Designing a minibinder for a Helcococcus PTS EIIB domain

How does a small protein hold on to a surface that mixes oily side chains, exposed backbone and charges of both signs? Covering nonpolar atoms is generally favorable, but each polar group taken out of water needs a new partner. That is the problem posed by our target, a PTS EIIB type-1 domain-containing protein from Helcococcus.

The target sequence: MFFELFGRKSIIEKINIADLVSSLGGKENILSHEICSSRIRITILKSSDFNEQMLKKCNLPGYSLPEDNKVHLIIGPDVSKFYEKLKCYI

The starting design, a helical minibinder of 69 residues: SSSDQVEMYDDEEIEEYGEWIEKLMKENGAETFEEYQNSDDWKDLSDDAKDFLIKVYRRYLAIEAKKQS

Co-folded model of the target and the binder:
């Protein structure tokens, strides 16, 4: 039963938030975060603490890296629901 | 990557994500997916994000075309 529920989880439920926050260098490395209709925009303090290989393994639909210290998370239509969950970790 | 999982999405999920992609296109001043692919926003996307968007939108257009028939 529990495995059946996991096997049919929505896309945002498959995202590993703990690993996502670690890939950004931990919550103390997050300077700001904001939501818009298409994505979550994160600014980090030390770009050297960013781990893109770990980010790739978090099961996100996608991301963009417009600048060295900016990571934009591409979530999809459930971005608001995901953002509420993410805020519990940062 | 999430692009590998797109084949497992049902038509309702594809519709929801396709409509979201059209909103993303409009936010970037693009009327077509090809125009969006030429935008600065597209250029900054990871390869995984590009693959995800291409796979979802291709299926979305196929579903929408069936509604026209």
């Amino acid at each position: 039963m529990f495995f059946e529920l996991f096997g049919r989880k929505s896309i945002i439920e498959k995202i590993n938030i703990a690993d996502l926050v670690s890939s950004l260098g931990g919550k103390e490395n997050i300077l700001s975060h904001e939501i818009c209709s298409s994505r979550i925009r994160i600014t980090i303090l030390k770009s050297s603490d960013f781990n893109e290989q770990m980010l790739k393994k978090c099961n996100l639909p996608g991301y963009s890296l417009p600048e060295d210290n900016k990571v934009h998370l591409i979530i999809g239509p459930d971005v608001s629901k995901f953002y509420e969950k993410l805020k519990c970790y940062i | 990557s999430s692009s590998d999982q797109v084949e497992m999405y049902d038509d309702e999920e594809i519709e929801e994500y396709g409509e979201w992609i059209e909103k993303l296109m409009k936010e970037n001043g693009a009327e077509t997916f090809e125009e969006y692919q030429n935008s600065d926003d597209w250029k900054d996307l990871s390869d995984d994000a590009k693959d995800f968007l291409i796979k979802v939108y291709r299926r979305y257009l196929a579903i929408e075309a069936k509604k026209q028939s």

Every structure here is computed, and every effect on binding is a prediction from the modelled interface rather than a measurement. Each round makes one or more substitutions in the binder, starting from the best design so far and being compared with it.

1. Problem: The binder's Trp20, in helix 2, rests against target Ser38, Ile74, Gly76 and Pro77. In what direction, if any, would leucine in its place move binding? Solution: Sharply downward, in the prediction. The binder no longer settles into a reliable position, perhaps because leucine cannot cover the patch that the broad tryptophan ring does. Trp20 stays.

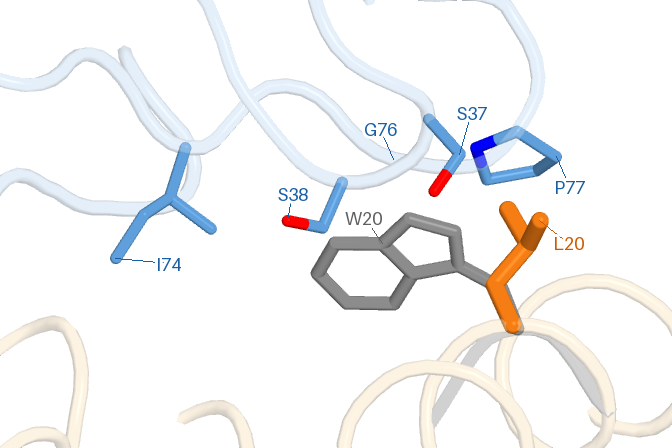
Leucine (orange) in place of Trp20 (gray), overlaid on the earlier pose, with target Ser38, Ile74, Gly76 and Pro77 (blue). These views use one predicted model apiece and draw its polar contacts as dashes; the text follows the consensus of the predictions, so the two can differ.

2. Problem: The binder's Met8, in helix 1, has no lasting contact with the target. Does asparagine in its place do anything to binding at all? Solution: Yes, it strengthens predicted binding, and Asn8 is carried forward. Asparagine finds no steady partner on the target either, so the contacts do not explain the gain.

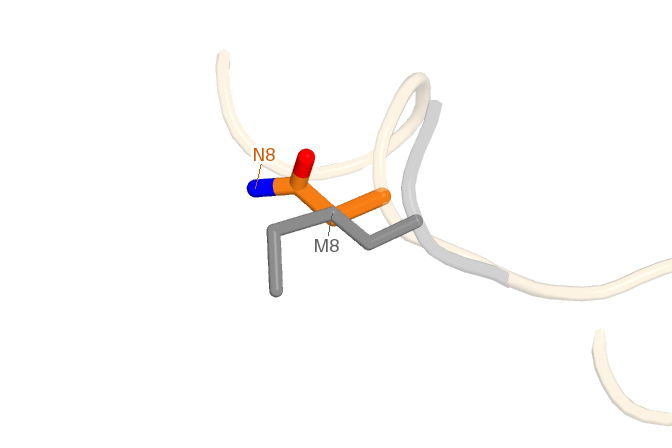
Asparagine in place of Met8, with no target residue near enough to show.

3. Problem: The binder's Tyr17 touches target Ile11, Gly76 and Pro77, sharing the last two with its helix 2 neighbor Trp20. Would you expect lysine in place of Tyr17 and phenylalanine in place of Trp20 to help engagement? Solution: No, they are predicted to hinder it severely, leaving no trustworthy pose. Lost aromatic surface is a plausible cause, though the two effects cannot be separated.

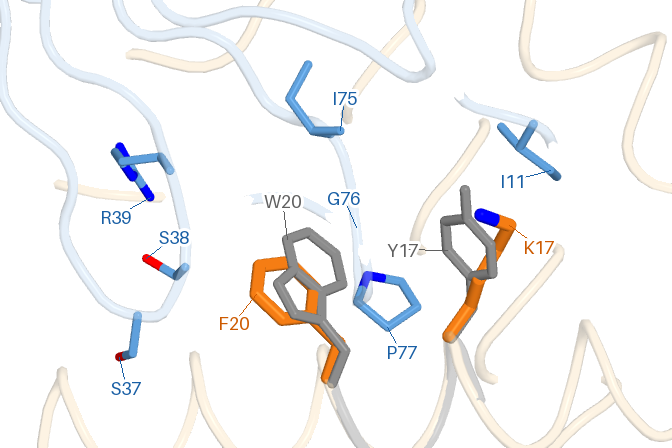
Lysine in place of Tyr17 and phenylalanine in place of Trp20, overlaid on the earlier pose near target Ile11, Ser38, Gly76 and Pro77.

4. Problem: The binder's Glu16, in helix 2, leans on target Pro77, while its loop residue Ser46 touches target Tyr63 and hydrogen-bonds to that residue's backbone. Briefly, what do glycine in place of Glu16 and glutamate in place of Ser46 do to binding? Solution: They greatly impair predicted binding, and the binder cannot be placed with confidence. Glycine may loosen the helix, glutamate may disturb the loop's hydrogen bonds, or both.

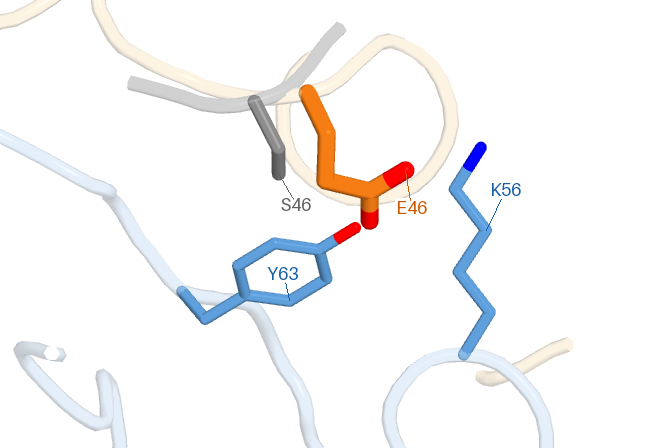
Glutamate in place of Ser46, beside target Lys56 and Tyr63.

5. Problem: The binder's Ser2, at the start of helix 1, hydrogen-bonds to the backbone of target Leu60 and touches target Pro61. Which way, if any, would proline in its place move binding? Solution: Strongly upward, as computed, and Pro2 is kept. The hydrogen bond goes, but the ring nestles against target Asn59, Leu60 and Pro61. Proline is well tolerated where a helix begins, and probably offers a rigid, nonpolar contact here.

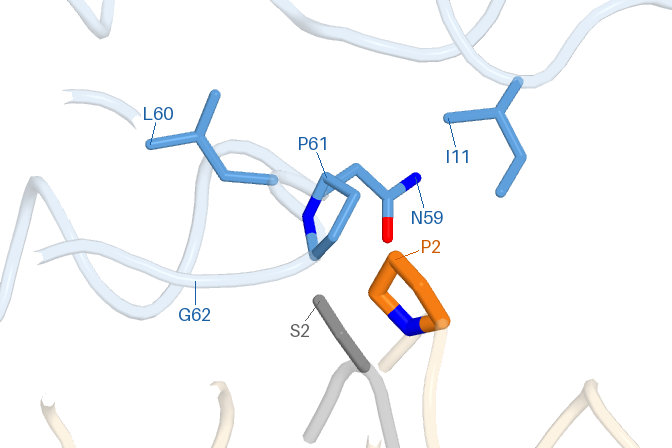
Proline in place of Ser2, with target Ile11, Asn59, Leu60 and Pro61.

6. Problem: The binder's Asp44, in helix 4, hydrogen-bonds through its backbone to target Ser64 and Leu65 and lies against target Pro66. Does histidine in its place change binding at all? Solution: Not really; the prediction is about the same, so Asp44 stays. Histidine adds packing against target Leu65 and keeps both hydrogen bonds, which may matter more than the extra contact.

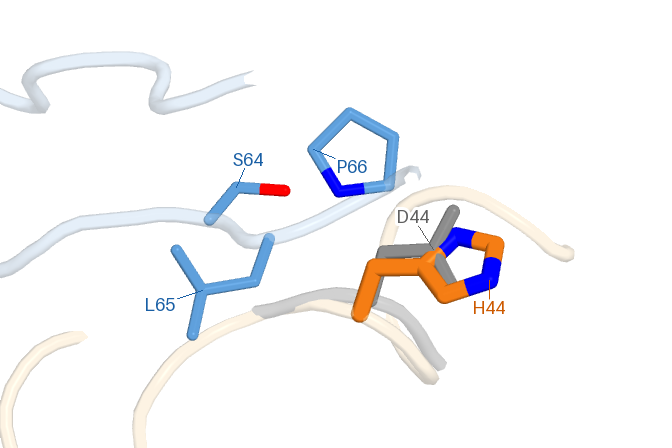
Histidine in place of Asp44, alongside target Ser64, Leu65 and Pro66.

7. Problem: The binder's loop residue Leu45 sits against target Ile74. Should methionine in its place help the binder engage? Solution: No, it is expected to hinder engagement. Methionine still reaches target Ile74, so the contacts alone give no explanation. Its flexible, unbranched chain may fit less snugly than leucine.

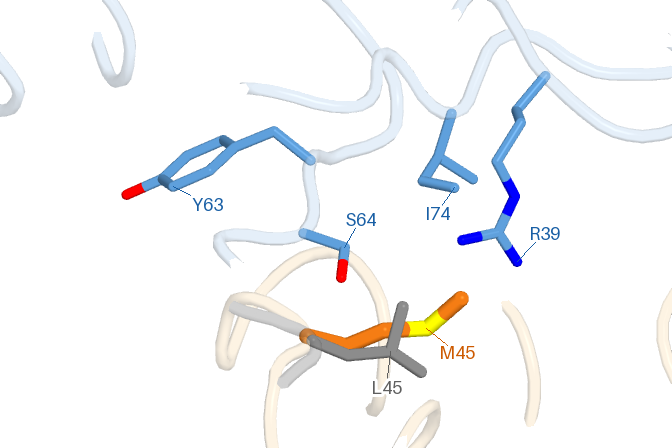
Methionine in place of Leu45, near target Arg39, Tyr63, Ser64 and Ile74.

8. Problem: The binder's Asp44 lies along target Ser64, Leu65 and Pro66. In short, what does glycine in its place mean for binding? Solution: It impairs modelled binding. The hydrogen bond to target Ser64 survives, but the backbone pairing with Leu65 and the packing against Pro66 disappear. A side chain here, whether aspartate or histidine, probably helps hold the binder's backbone in shape.

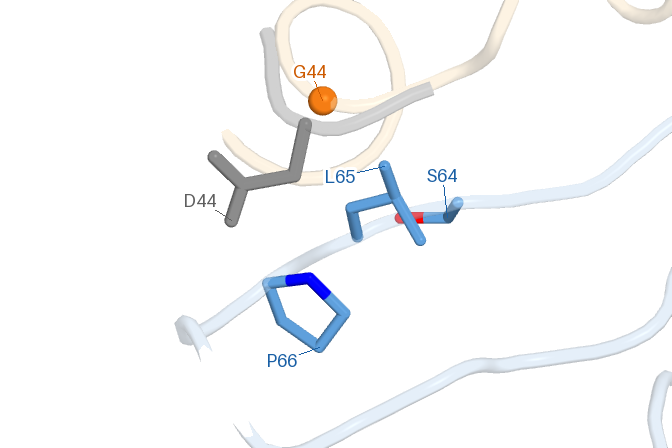
Glycine in place of Asp44, alongside target Ser64, Leu65 and Pro66.

9. Problem: In the binder's helix 2, Glu12 only grazes target Arg8, while Tyr17 meets target Ile11, Gly76 and Pro77. In what direction, if any, would aspartate in place of Glu12 and phenylalanine in place of Tyr17 move binding? Solution: Far downward, by prediction. Phe17 keeps the same packing partners, and Asp12 has no persistent contact. The missing hydroxyl or the shorter acid could be responsible, but such small contact changes hardly account for the drop.

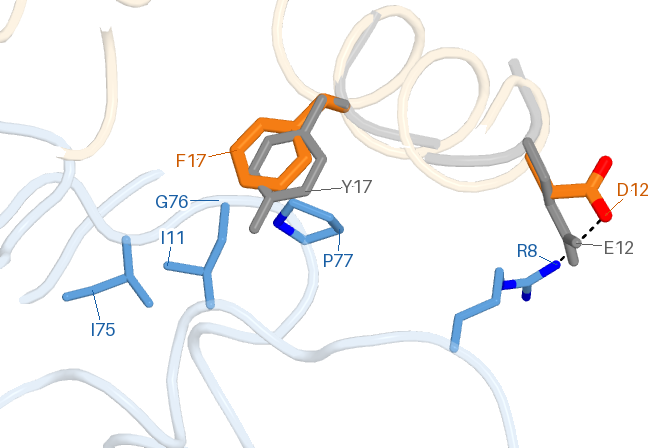
Aspartate in place of Glu12 and phenylalanine in place of Tyr17, with target Arg8, Ile11, Gly76 and Pro77.

10. Problem: Besides covering its patch, the binder's Trp20 now hydrogen-bonds to the backbone of target Gly76. Does tyrosine in its place do anything to binding? Solution: Yes, it weakens predicted binding. Tyrosine touches the same residues but hydrogen-bonds to the backbone of target Ser38 instead. Taken with the leucine result, this suggests that the site prefers tryptophan's larger ring and the placement of its NH group.

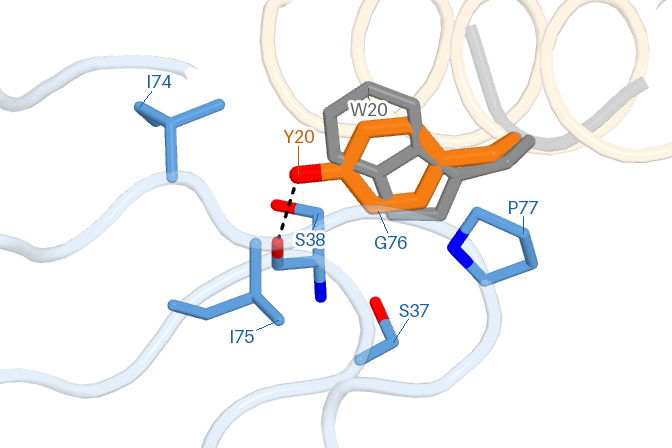
Tyrosine in place of Trp20, among target Ser38, Ile74, Gly76 and Pro77.

11. Problem: The binder's Ala49, in helix 5, rests on target Gly62. Would you expect tryptophan in its place to aid engagement? Solution: No, it is predicted to hinder it badly, and no dependable pose emerges. Alanine facing glycine lets two chains approach closely, likely leaving no room for a bulky ring.

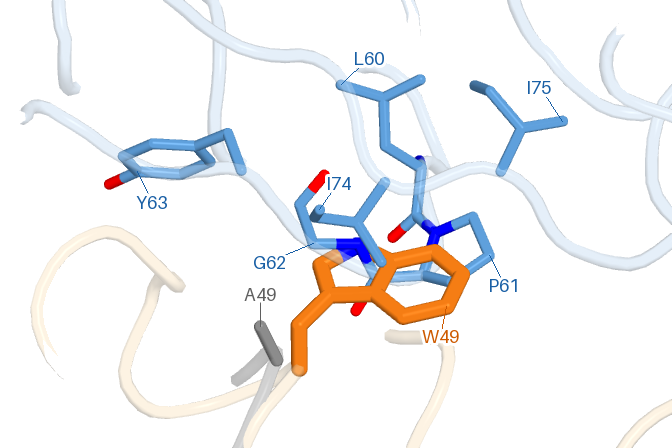
Tryptophan in place of Ala49, overlaid on the earlier pose near target Pro61, Gly62, Tyr63 and Ile74.

12. Problem: The binder's Leu45 contacts target Ile74. Briefly, how does alanine in its place affect binding? Solution: It greatly impairs computed binding. Alanine loses target Ile74 and merely brushes Tyr63 and Ser64, while the binder's Asp44 loses its hydrogen bond to target Ser64. Leucine's bulk seems to seat the neighboring backbone as well as fill its own space.

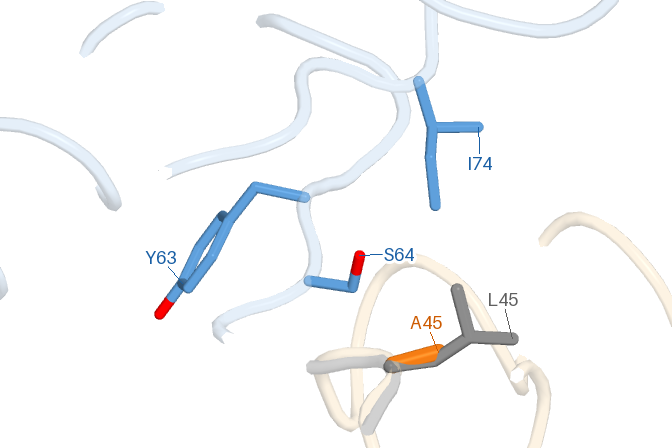
Alanine in place of Leu45, near target Tyr63, Ser64 and Ile74.

13. Problem: The binder's loop residue Tyr9 lies against target Ile11. Which way, if any, would methionine in its place shift binding? Solution: Predicted binding roughly stays put, and Tyr9 remains. Methionine also covers target Ile11, and the binder's Ala49 gains a backbone hydrogen bond with target Pro61. Either side chain appears to supply enough nonpolar surface.

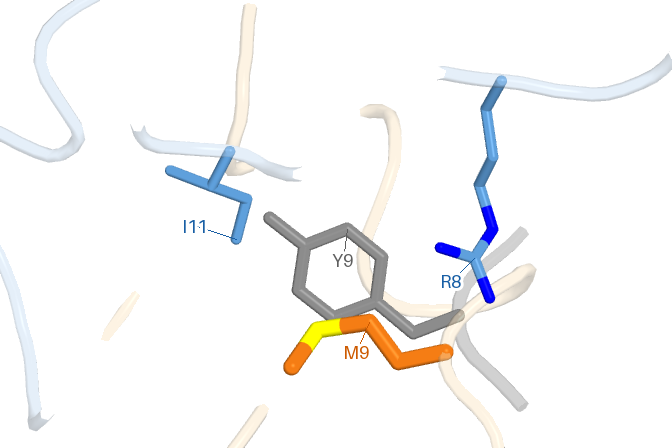
Methionine in place of Tyr9, beside target Arg8 and Ile11.

14. Problem: The binder's Glu16 touches target Pro77 and sits near the like charge of target Asp78, while its Asp44 runs along target Ser64 to Pro66. Do tyrosine in place of Glu16 and histidine in place of Asp44 do anything to binding? Solution: Yes, they strengthen it in the prediction, and both are carried forward. Tyr16 lies against target Pro77 and Asp78 and hydrogen-bonds to the latter, while His44 again adds contact with target Leu65. Since histidine alone is neutral in round 6, the gain probably comes from trading charge repulsion for a hydrogen bond, though the pair may cooperate.

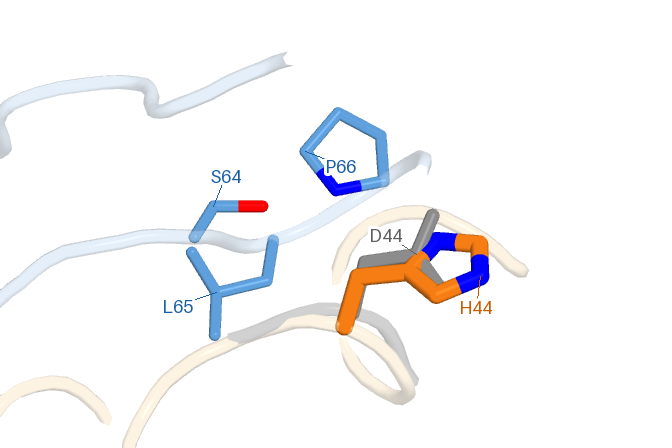
Histidine in place of Asp44, with target Ser64, Leu65 and Pro66.

15. Problem: The binder's Leu45, now next to His44, still meets target Ile74. Would methionine in its place help engagement in this setting? Solution: No, it is predicted to hinder it greatly. Methionine keeps that contact, but the binder shifts. Its Asp40 gains hydrogen bonds to target Ser64 and Leu65 and its Asp41 reaches target Ile74, while its Pro2 lets go of target Asn59, Leu60 and Pro61. That loss likely outweighs the gains.

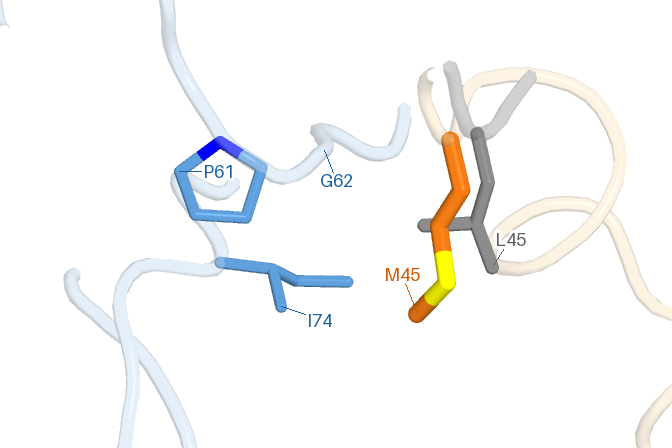
Methionine in place of Leu45, with the old binder overlaid on the new pose near target Pro61, Gly62 and Ile74.

16. Problem: The binder's Asp41, in helix 4, forms a salt bridge with target Arg39. In brief, what does glutamate in its place do to binding? Solution: It sharply impairs modelled binding. The bridge persists, with added packing against the arginine, but the binder's Glu13 loses touch with target Arg8 and its Glu27 loses a hydrogen bond to the backbone of target Ser37. The longer side chain may nudge other contacts out of alignment.

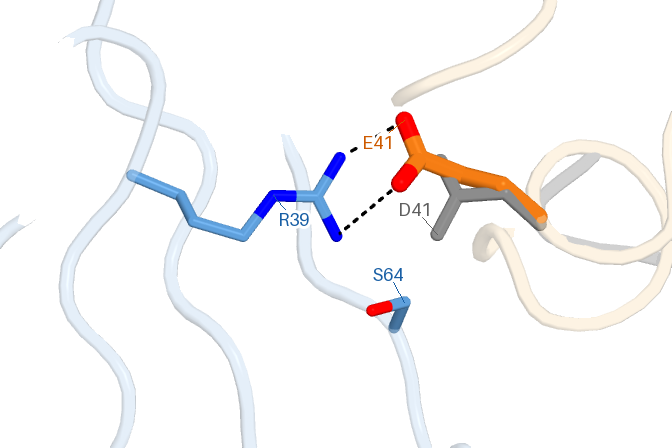
Glutamate in place of Asp41, beside target Arg39 and Ser64.

17. Problem: The binder's Glu27, in helix 2, hydrogen-bonds to target Ser37 and Ser38, and its Asp41 pairs with target Arg39. In what direction, if any, would leucine in place of Glu27 and asparagine in place of Asp41 move binding? Solution: Steeply downward, as predicted by a model left with no reliable pose. Leucine's side chain cannot hydrogen-bond and asparagine cannot form a salt bridge, so either or both could be responsible.

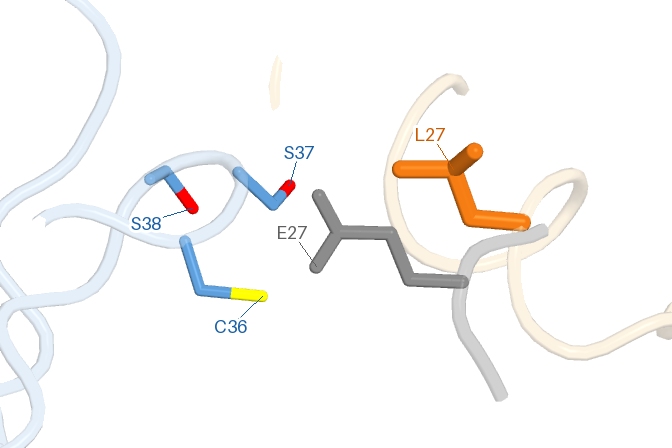
Leucine in place of Glu27, near target Cys36, Ser37 and Ser38.

The best design overall comes from round 14 and is predicted to bind far better than the start. It has proline in place of Ser2, asparagine in place of Met8, tyrosine in place of Glu16 and histidine in place of Asp44.

Its sequence: SPSDQVENYDDEEIEYYGEWIEKLMKENGAETFEEYQNSDDWKHLSDDAKDFLIKVYRRYLAIEAKKQS

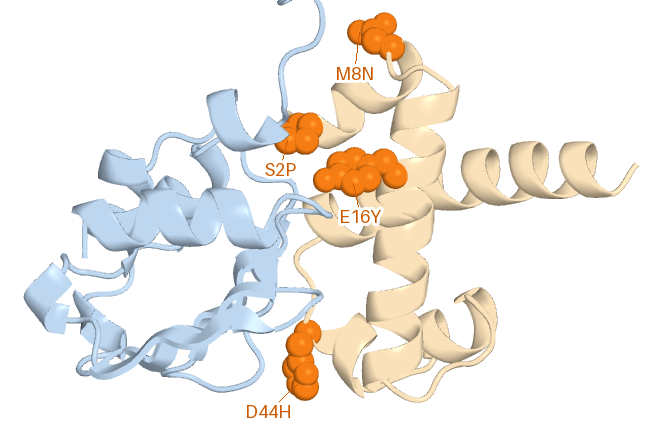
The final complex, with the target pale blue, the binder pale orange and the side chains that differ from the start as orange spheres.

What does this target want from a binder? The predictions favor an aromatic face on helix 2, gathered around target Pro77. There the binder's Trp20 covers target Ile74 and hydrogen-bonds to Gly76, its Tyr17 reaches target Ile11, and its Tyr16 offers target Asp78 a hydrogen bond instead of a like charge.

They also favor backbone pairing from binder positions 44 and 46 to target Leu65 and Tyr63, with leucine at 45, a small residue at 49, and proline at 2 against target Asn59 to Pro61. Acids complete the modelled interface: the binder's Asp41 meets target Arg39, its Glu27 meets target Ser37 and Ser38, and its Asp10 and Glu12 meet target Arg8.

Binder position 9 accepts tyrosine or methionine, and 44 accepts aspartate or histidine. The predictions argue against smaller residues at 20, a longer acid at 41, glycine at 44, methionine or alanine at 45, and a bulky ring at 49. Preferences at 12, 16, 17, 27 and 46 are less certain, because those positions change only alongside another.